# Designing a minibinder against a Puniceicoccales nucleotidyltransferase

How does a small protein grip a surface that is both oily and charged? This site on a Puniceicoccales nucleotidyltransferase offers helical Phe54, Phe57 and Met58 beside a strand running from Val72 to Thr76, with acidic and basic side chains all around. A binder has to cover the hydrophobic groups without stranding the charges.

Target sequence: MFDPDVQRQLSAACHDYAVRQLYVFGSFAAGTEGDQSDVDLLVEFDRDGATGAFDQFMGFKERMEAILGRPVDLITNKRFRNPYFQRAVEAEKQLIYAA

Starting binder, 94 residues: SPISVSDLRRLNQYLEKVEIVLDIDMFARRDKGEGVFDFFAYFAGDKMIEIEVRRNILSVFLYDHGRLIVKKEKVVNNYDEIKNLVKEVLELVN

Predicted starting complex, target first:
């Protein structure tokens, strides 16, 4: 999926931000990404409640963008508002990190 | 220009000082080429505020028992305008 150096940086960042699981979906999961494609990520954080959630989410998003060199669409797995979108994500997501 | 992550971080810091904790239920995703951020804060009496950011458009929603009762939306140009719109809706929580 990603080259080994990128994967190492992703894994280190996931550890630093208390990520339990990270998935890629969309064009990167399907292998159809173009040069201008955003990276679609689904994250599950290992946190208790909402305290610190904003800084954790935004900091992780920024870190992913720095490592990947392109914009990142970051979503959590708490709730999807669109059931068709939820179904598509579940069908195409690929695990790229697990704690 | 678009609302920056720095502006949103300042807003979150302000809200924490007044003991309001934002929960991120979702997302920074592109919708037809536009980034969208969505944040939630929960209050006593089954009230909730949702803050939606799309480029330089800020929308703040107040729900009471799951029913939308206030929506304020504005093109914002700086942090003070962001903070002020959020404060307007916060004043309506009680």
């Amino acid at each position: 999926m990603f080259d080994p150096d990128v994967q190492r940086q992703l894994s280190a960042a996931c550890h630093d931000y208390a990520v339990r699981q990270l998935y890629v979906f969309g064009s990167f999961a399907a292998g159809t990404e173009g040069d201008q494609s955003d990276v679609d990520l689904l994250v599950e954080f290992d946190r208790d409640g909402a305290t610190g959630a904003f800084d954790q989410f935004m900091g992780f998003k920024e870190r992913m963008e720095a490592i990947l060199g392109r914009p990142v669409d970051l979503i959590t797995n708490k709730r999807f508002r669109n059931p068709y979108f939820q179904r598509a994500v579940e069908a195409e997501k690929q695990l790229i990190y697990a704690a | 220009s678009p609302i920056s992550v720095s502006d949103l971080r300042r807003l979150n810091q302000y809200l924490e000082k007044v003991e309001i904790v934002l929960d991120i239920d979702m997302f920074a995703r592109r919708d037809k080429g536009e980034g969208v951020f969505d944040f939630f804060a929960y209050f006593a009496g089954d009230k909730m505020i949702e803050i939606e950011v799309r480029r330089n458009i800020l929308s703040v929603f107040l729900y009471d028992h799951g029913r939308l009762i206030v929506k304020k939306e504005k093109v914002v140009n700086n942090y003070d305008e962001i903070k002020n719109l959020v404060k307007e809706v916060l004043e309506l929580v009680n």

All structures and binding outcomes here are computational estimates, and none has been measured. Each variant carries swaps in the binder and is compared with the parent, the best design so far.

## Variant 1

What happens to binding when the binder carries M26E + A28L? It is predicted to deteriorate. In the parent, both residues lie on the first strand, Met26 grazing target Phe57 and Leu74, and Ala28 grazing target Asp73. The variant has no reliable pose; added charge or bulk may fit poorly here.

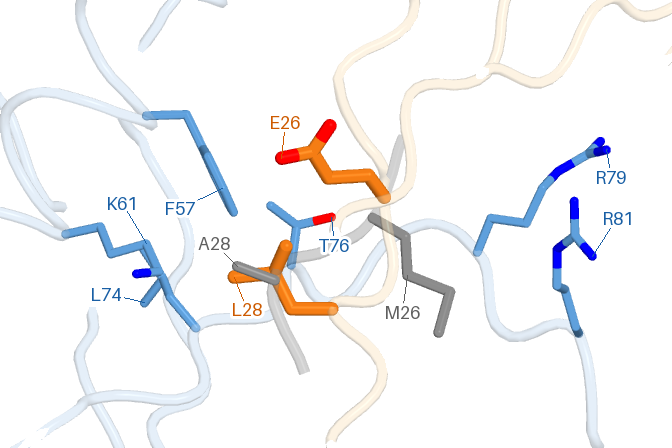
M26E + A28L near target Phe57, Lys61 and Leu74, with old side chains gray, new ones orange and target residues blue. Throughout, dashed lines are the polar contacts of just the one model drawn; the discussion ignores those that don't recur across predictions.

## Variant 2

What is the expected outcome of N12F + M26Q? Probably unchanged binding, so the parent stays. On the binder's first helix, Phe12 rests against target Phe54 as Asn12 did. The pose shifts: Gln26 meets target Phe57 and Lys61, while binder Asp23 leaves target Ala50. Gains and losses may cancel.

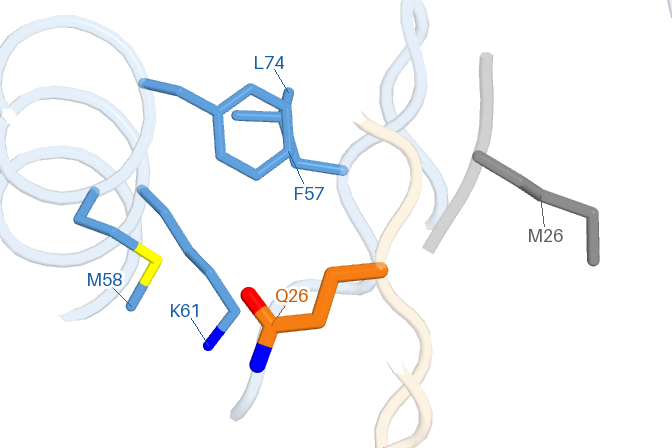
M26Q near target Phe57 and Lys61, with the old binder laid onto the new pose.

## Variant 3

What is predicted for binding with M26W + A28E? Decline. The light contacts of binder Met26 and Ala28 give way to no dependable pose. A large indole or a carboxylate close to target Asp73 could be responsible.

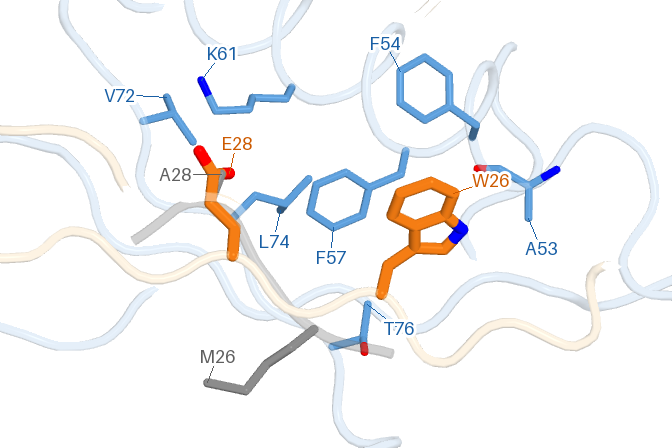
M26W + A28E near target Phe54, Phe57 and Leu74.

## Variant 4

How does binding respond to L8S + I24V? It probably deteriorates sharply. In the parent, helical Leu8 and strand residue Ile24 both lean on target Phe54, and Ile24 also reaches target Phe57. No credible pose emerges, plausibly because both swaps remove hydrophobic cover from those rings.

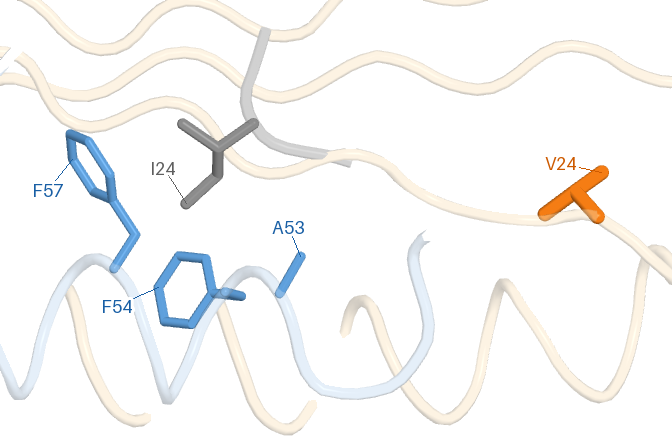
I24V near target Phe54 and Phe57, with the variant laid onto the parent's pose.

## Variant 5

What should we expect from F27L + R29S? Probably much the same binding, and the parent is retained. On the binder's first strand, Phe27 brushes target Phe57, Leu74 and Ile75, whereas Leu27 brushes only Ile75. Ser29 loosens the contact Arg29 made with target Asp73. Neither original side chain seems essential in this pose.

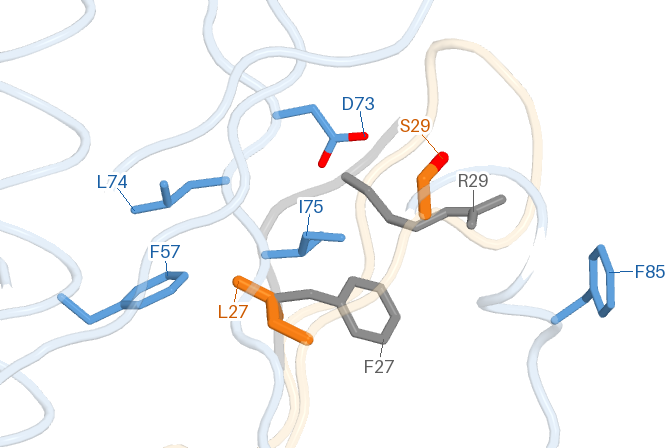
F27L + R29S near target Asp73, Leu74 and Ile75.

## Variant 6

Which word sums up predicted binding with L8E + V21P? Decline. Binder Leu8 sat against target Phe54, and loop residue Val21 against target Ala50. The variant cannot be placed confidently. A charge beside the ring may be costly, as may a proline that stiffens the loop.

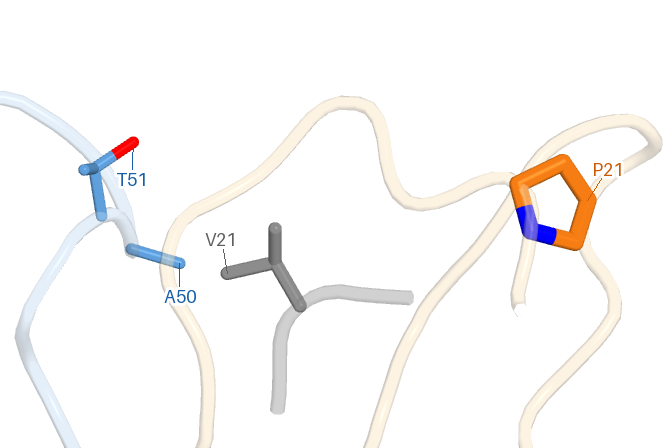
V21P near target Ala50 and Thr51, with the variant laid onto the parent's pose.

## Variant 7

What happens to binding with V5H + D25E? It is predicted to improve greatly, and this variant becomes the parent. On the first helix, Val5 touched target Met58, but His5 lies against target Phe54. On the first strand, Asp25 only skimmed the target; the longer Glu25 hydrogen-bonds to the backbone of target Lys78.

The pose shifts too. Binder Met26 gains packing on target Ala53 and Phe54, and binder Arg9 on target Asp55. Binder Val21 and Asp23 leave target Ala50, and binder Ile24 leaves target Phe54. This reseating may explain the gain, though neither swap can be credited alone.

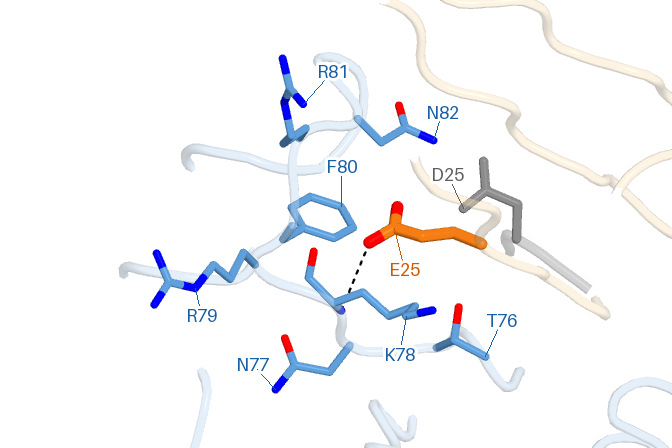
D25E near target Thr76, Asn77 and Lys78.

## Variant 8

What outcome is expected of M26G + E50Y? Probably much diminished binding. Binder Met26 now nestles among target Ala53, Phe54 and Phe57, its backbone hydrogen-bonded to target Thr76, while third-strand Glu50 merely grazes target Tyr84. No reliable pose remains. Glycine removes the packing side chain and may loosen the strand.

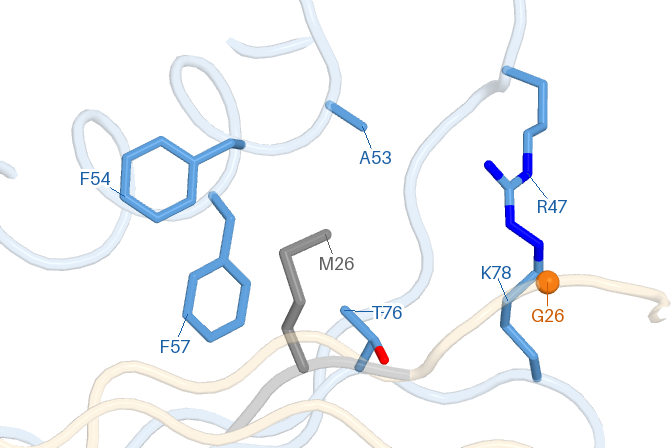
M26G near target Ala53, Phe54, Phe57 and Thr76, with the variant laid onto the parent's pose.

## Variant 9

What is the forecast for binding with R9H + F39L? Decline, and a steep one. Binder His9 and second-strand Leu39 still touch target Phe54, as their predecessors did, but Arg9's salt bridge to target Asp55 is gone. The pose shifts, undoing Glu25's hydrogen bond and Met26's packing on target Ala53 and Phe54. Touching the ring is apparently not enough.

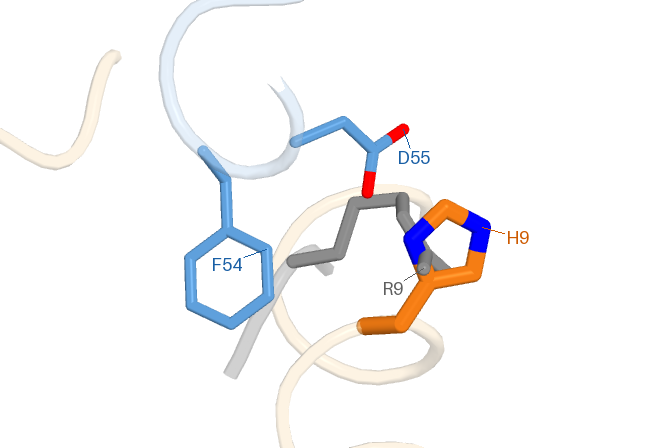
R9H near target Phe54 and Asp55.

## Variant 10

What becomes of binding with I24E + A28R? It probably deteriorates badly. Binder Ile24 only skims target Arg47 and Lys78, but Ala28 sits against target Phe57 and Lys61 and pairs its backbone with target Leu74. The variant finds no convincing pose, perhaps because arginine crowds that spot and brings positive charge toward the lysine.

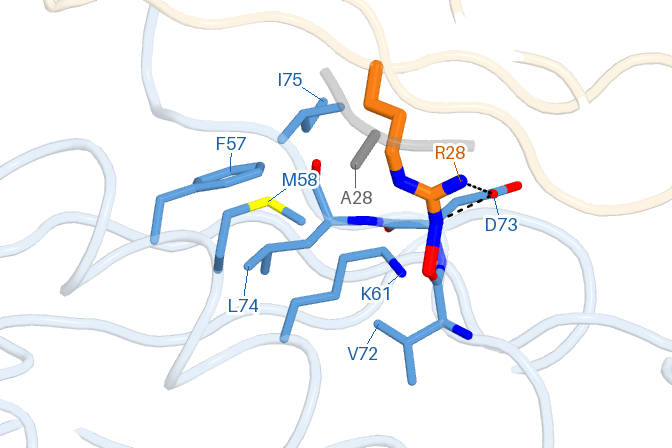
A28R near target Phe57, Lys61 and Leu74.

## Variant 11

What is the likely result of F37D + D46S? Much weaker predicted binding. Phe37, on the binder's second strand, covers target Phe54, Phe57 and Met58, and loop residue Asp46 forms a salt bridge with target Arg81. No trustworthy pose results. Putting a charge on the oily patch and removing an ion pair could both contribute.

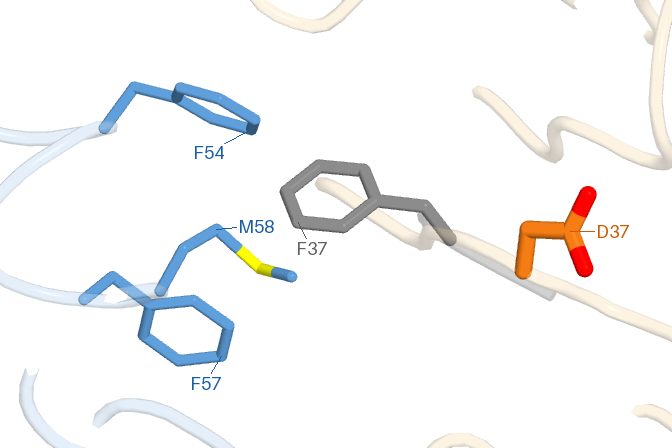
F37D near target Phe54, Phe57 and Met58, with the variant laid onto the parent's pose.

## Variant 12

What verdict fits predicted binding with R9A + F39Y? Decline, by a wide margin. Binder Arg9 and Phe39 both flanked target Phe54, and the variant has no dependable pose. Alanine cannot pair with target Asp55, and tyrosine's hydroxyl may be awkward to accommodate.

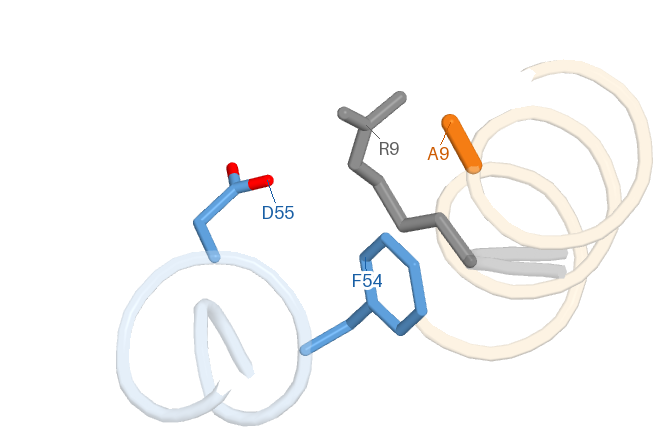
R9A near target Phe54 and Asp55.

## Variant 13

What happens to binding when the binder carries L8R + D23R? It probably falls off sharply. Leu8 lay on target Phe54, and first-strand Asp23 formed salt bridges with target Arg47 and Lys78. The pose becomes uncertain, consistent with charge replacing a hydrophobic contact and repulsion replacing attraction.

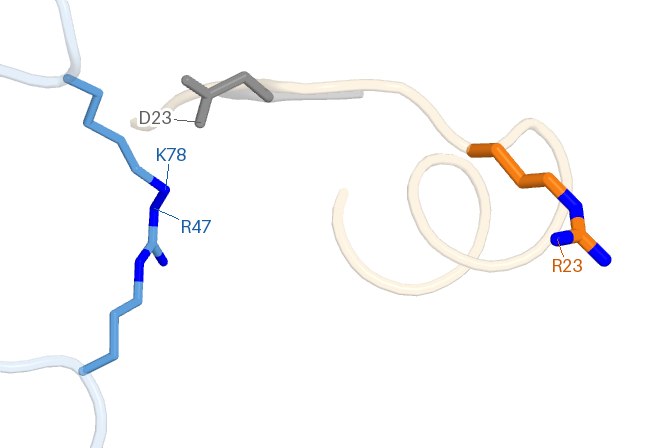
D23R near target Arg47 and Lys78, with the variant laid onto the parent's pose.

## Variant 14

What is the expected outcome of R9L + F40S? Probably greatly diminished binding. Binder Leu9 keeps contact with target Phe54 but loses the bridge to target Asp55. On the second strand, Ser40 gives up Phe40's packing against target Asn82 and Tyr84. New contacts, including a salt bridge from binder Glu52 to target Arg81, apparently cannot compensate.

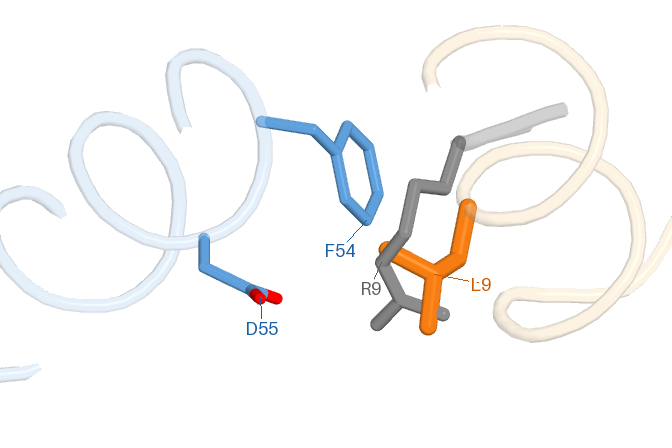
R9L near target Phe54 and Asp55.

## Variant 15

What is predicted for binding with F27A + D38E? Improvement, and this variant becomes the parent. Binder Phe27 lay against target Leu74, Ile75 and Phe85; Ala27 keeps only Ile75. Binder position 38, on the second strand, makes no steady target contact before or after. These contacts do not explain the gain.

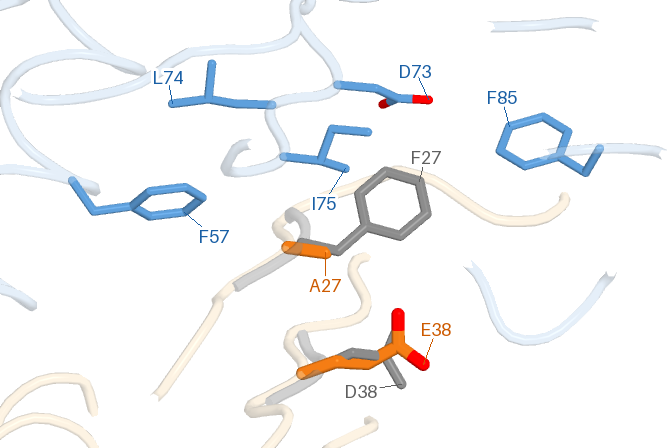
F27A + D38E, with target Leu74, Ile75 and Phe85 drawn.

## Variant 16

How does binding fare with R9T + M26N? It probably deteriorates severely. Binder Arg9 bridged to target Asp55, and Met26 lay among target Ala53, Phe54 and Phe57. With short polar residues at both positions, no credible pose appears, plausibly for want of both charge and reach.

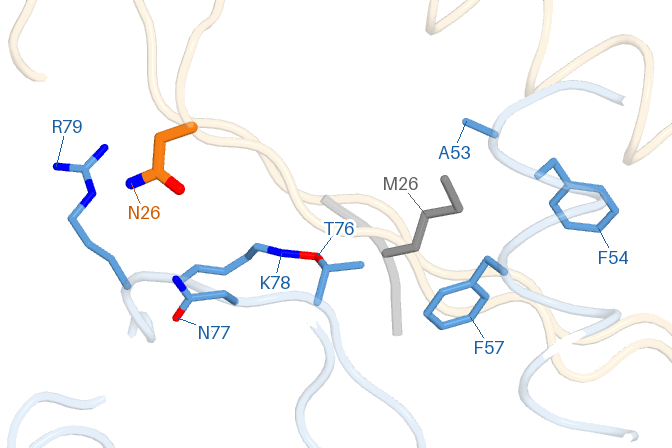
M26N near target Ala53, Phe54 and Phe57, with the variant laid onto the parent's pose.

## Variant 17

What should we expect of R9I + M26R? Probably far weaker binding. The same two binder residues change, and the variant cannot be placed reliably. Isoleucine offers target Asp55 no charge, while Arg26 would carry one into the hydrophobic space beside target Phe57.

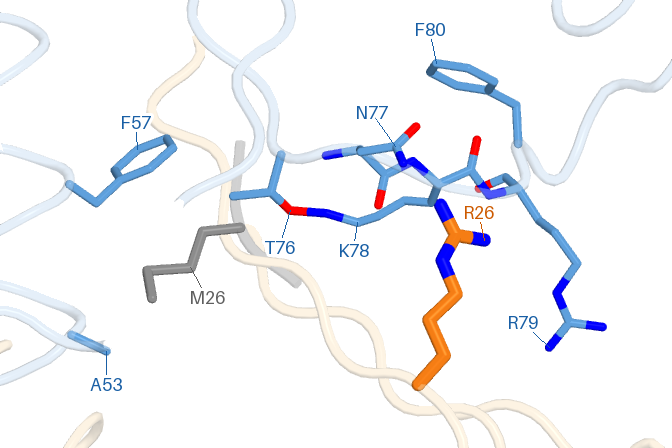
M26R near target Ala53, Phe57 and Thr76, with the variant laid onto the parent's pose.

## Variant 18

Which word describes predicted binding with F37W + D46E? Decline, a large one. Binder Trp37 touches target Met58 and Lys61, abandoning the two target phenylalanines that Phe37 covered. Glu46 loses Asp46's faint contact with target Arg79. As the pose shifts, binder His5 leaves target Phe54 and binder Asn12 loses its hydrogen bond to that residue's backbone. The indole may be too large for this seat.

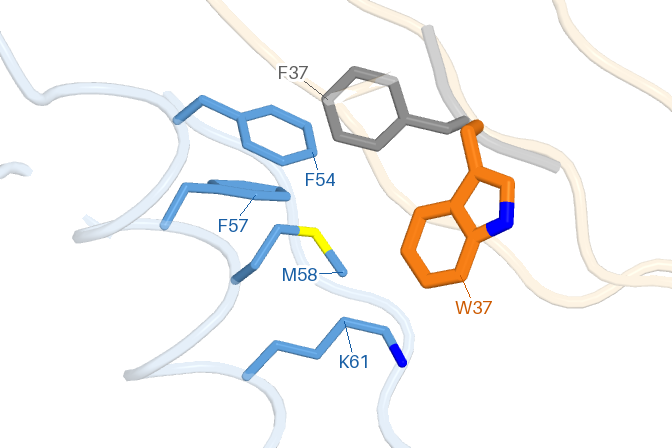
F37W near target Phe54, Phe57, Met58 and Lys61.

## What does this target want?

The best design carries V5H + D25E + F27A + D38E. It has a confidently modelled interface and is predicted to bind far better than the start.

Final binder: SPISHSDLRRLNQYLEKVEIVLDIEMAARRDKGEGVFEFFAYFAGDKMIEIEVRRNILSVFLYDHGRLIVKKEKVVNNYDEIKNLVKEVLELVN

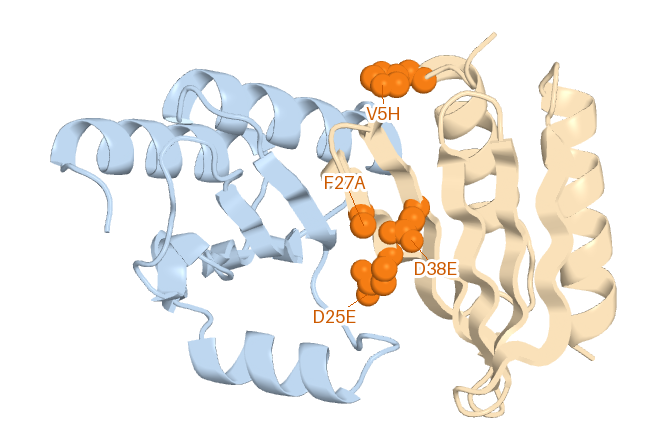
The whole final complex, with the target pale blue, the binder pale orange and side chains that differ from the start as orange spheres.

Since every swap came with a partner, lessons about single positions are inferences. The predictions favor close cover of target Phe54 and Phe57: leucine at binder position 8, methionine at 26 and phenylalanine at 37, with His5 and Asn12 also against Phe54. Glutamine at 26 appears tolerated, but was tried only in the starting design. They also favor arginine at binder position 9, which both touches target Phe54 and pairs with target Asp55.

Along the target's strand, the models favor backbone hydrogen bonds from binder Met26 to target Thr76 and from binder Ala28 to target Leu74. Position 28 seems to need a small side chain, and alanine suffices at 27. Binder Glu25 ends up resting on target Thr76 and Asn77. At the rim, binder Arg30 pairs with target Asp38, and binder Glu50 and Tyr63 engage target Arg81, although binder Glu16 remains close to the like charge of target Asp48.

The predictions argue against charges at binder positions 8, 26, 28 and 37, extra bulk at 28 or 37, a positive residue at 23, and giving up Arg9.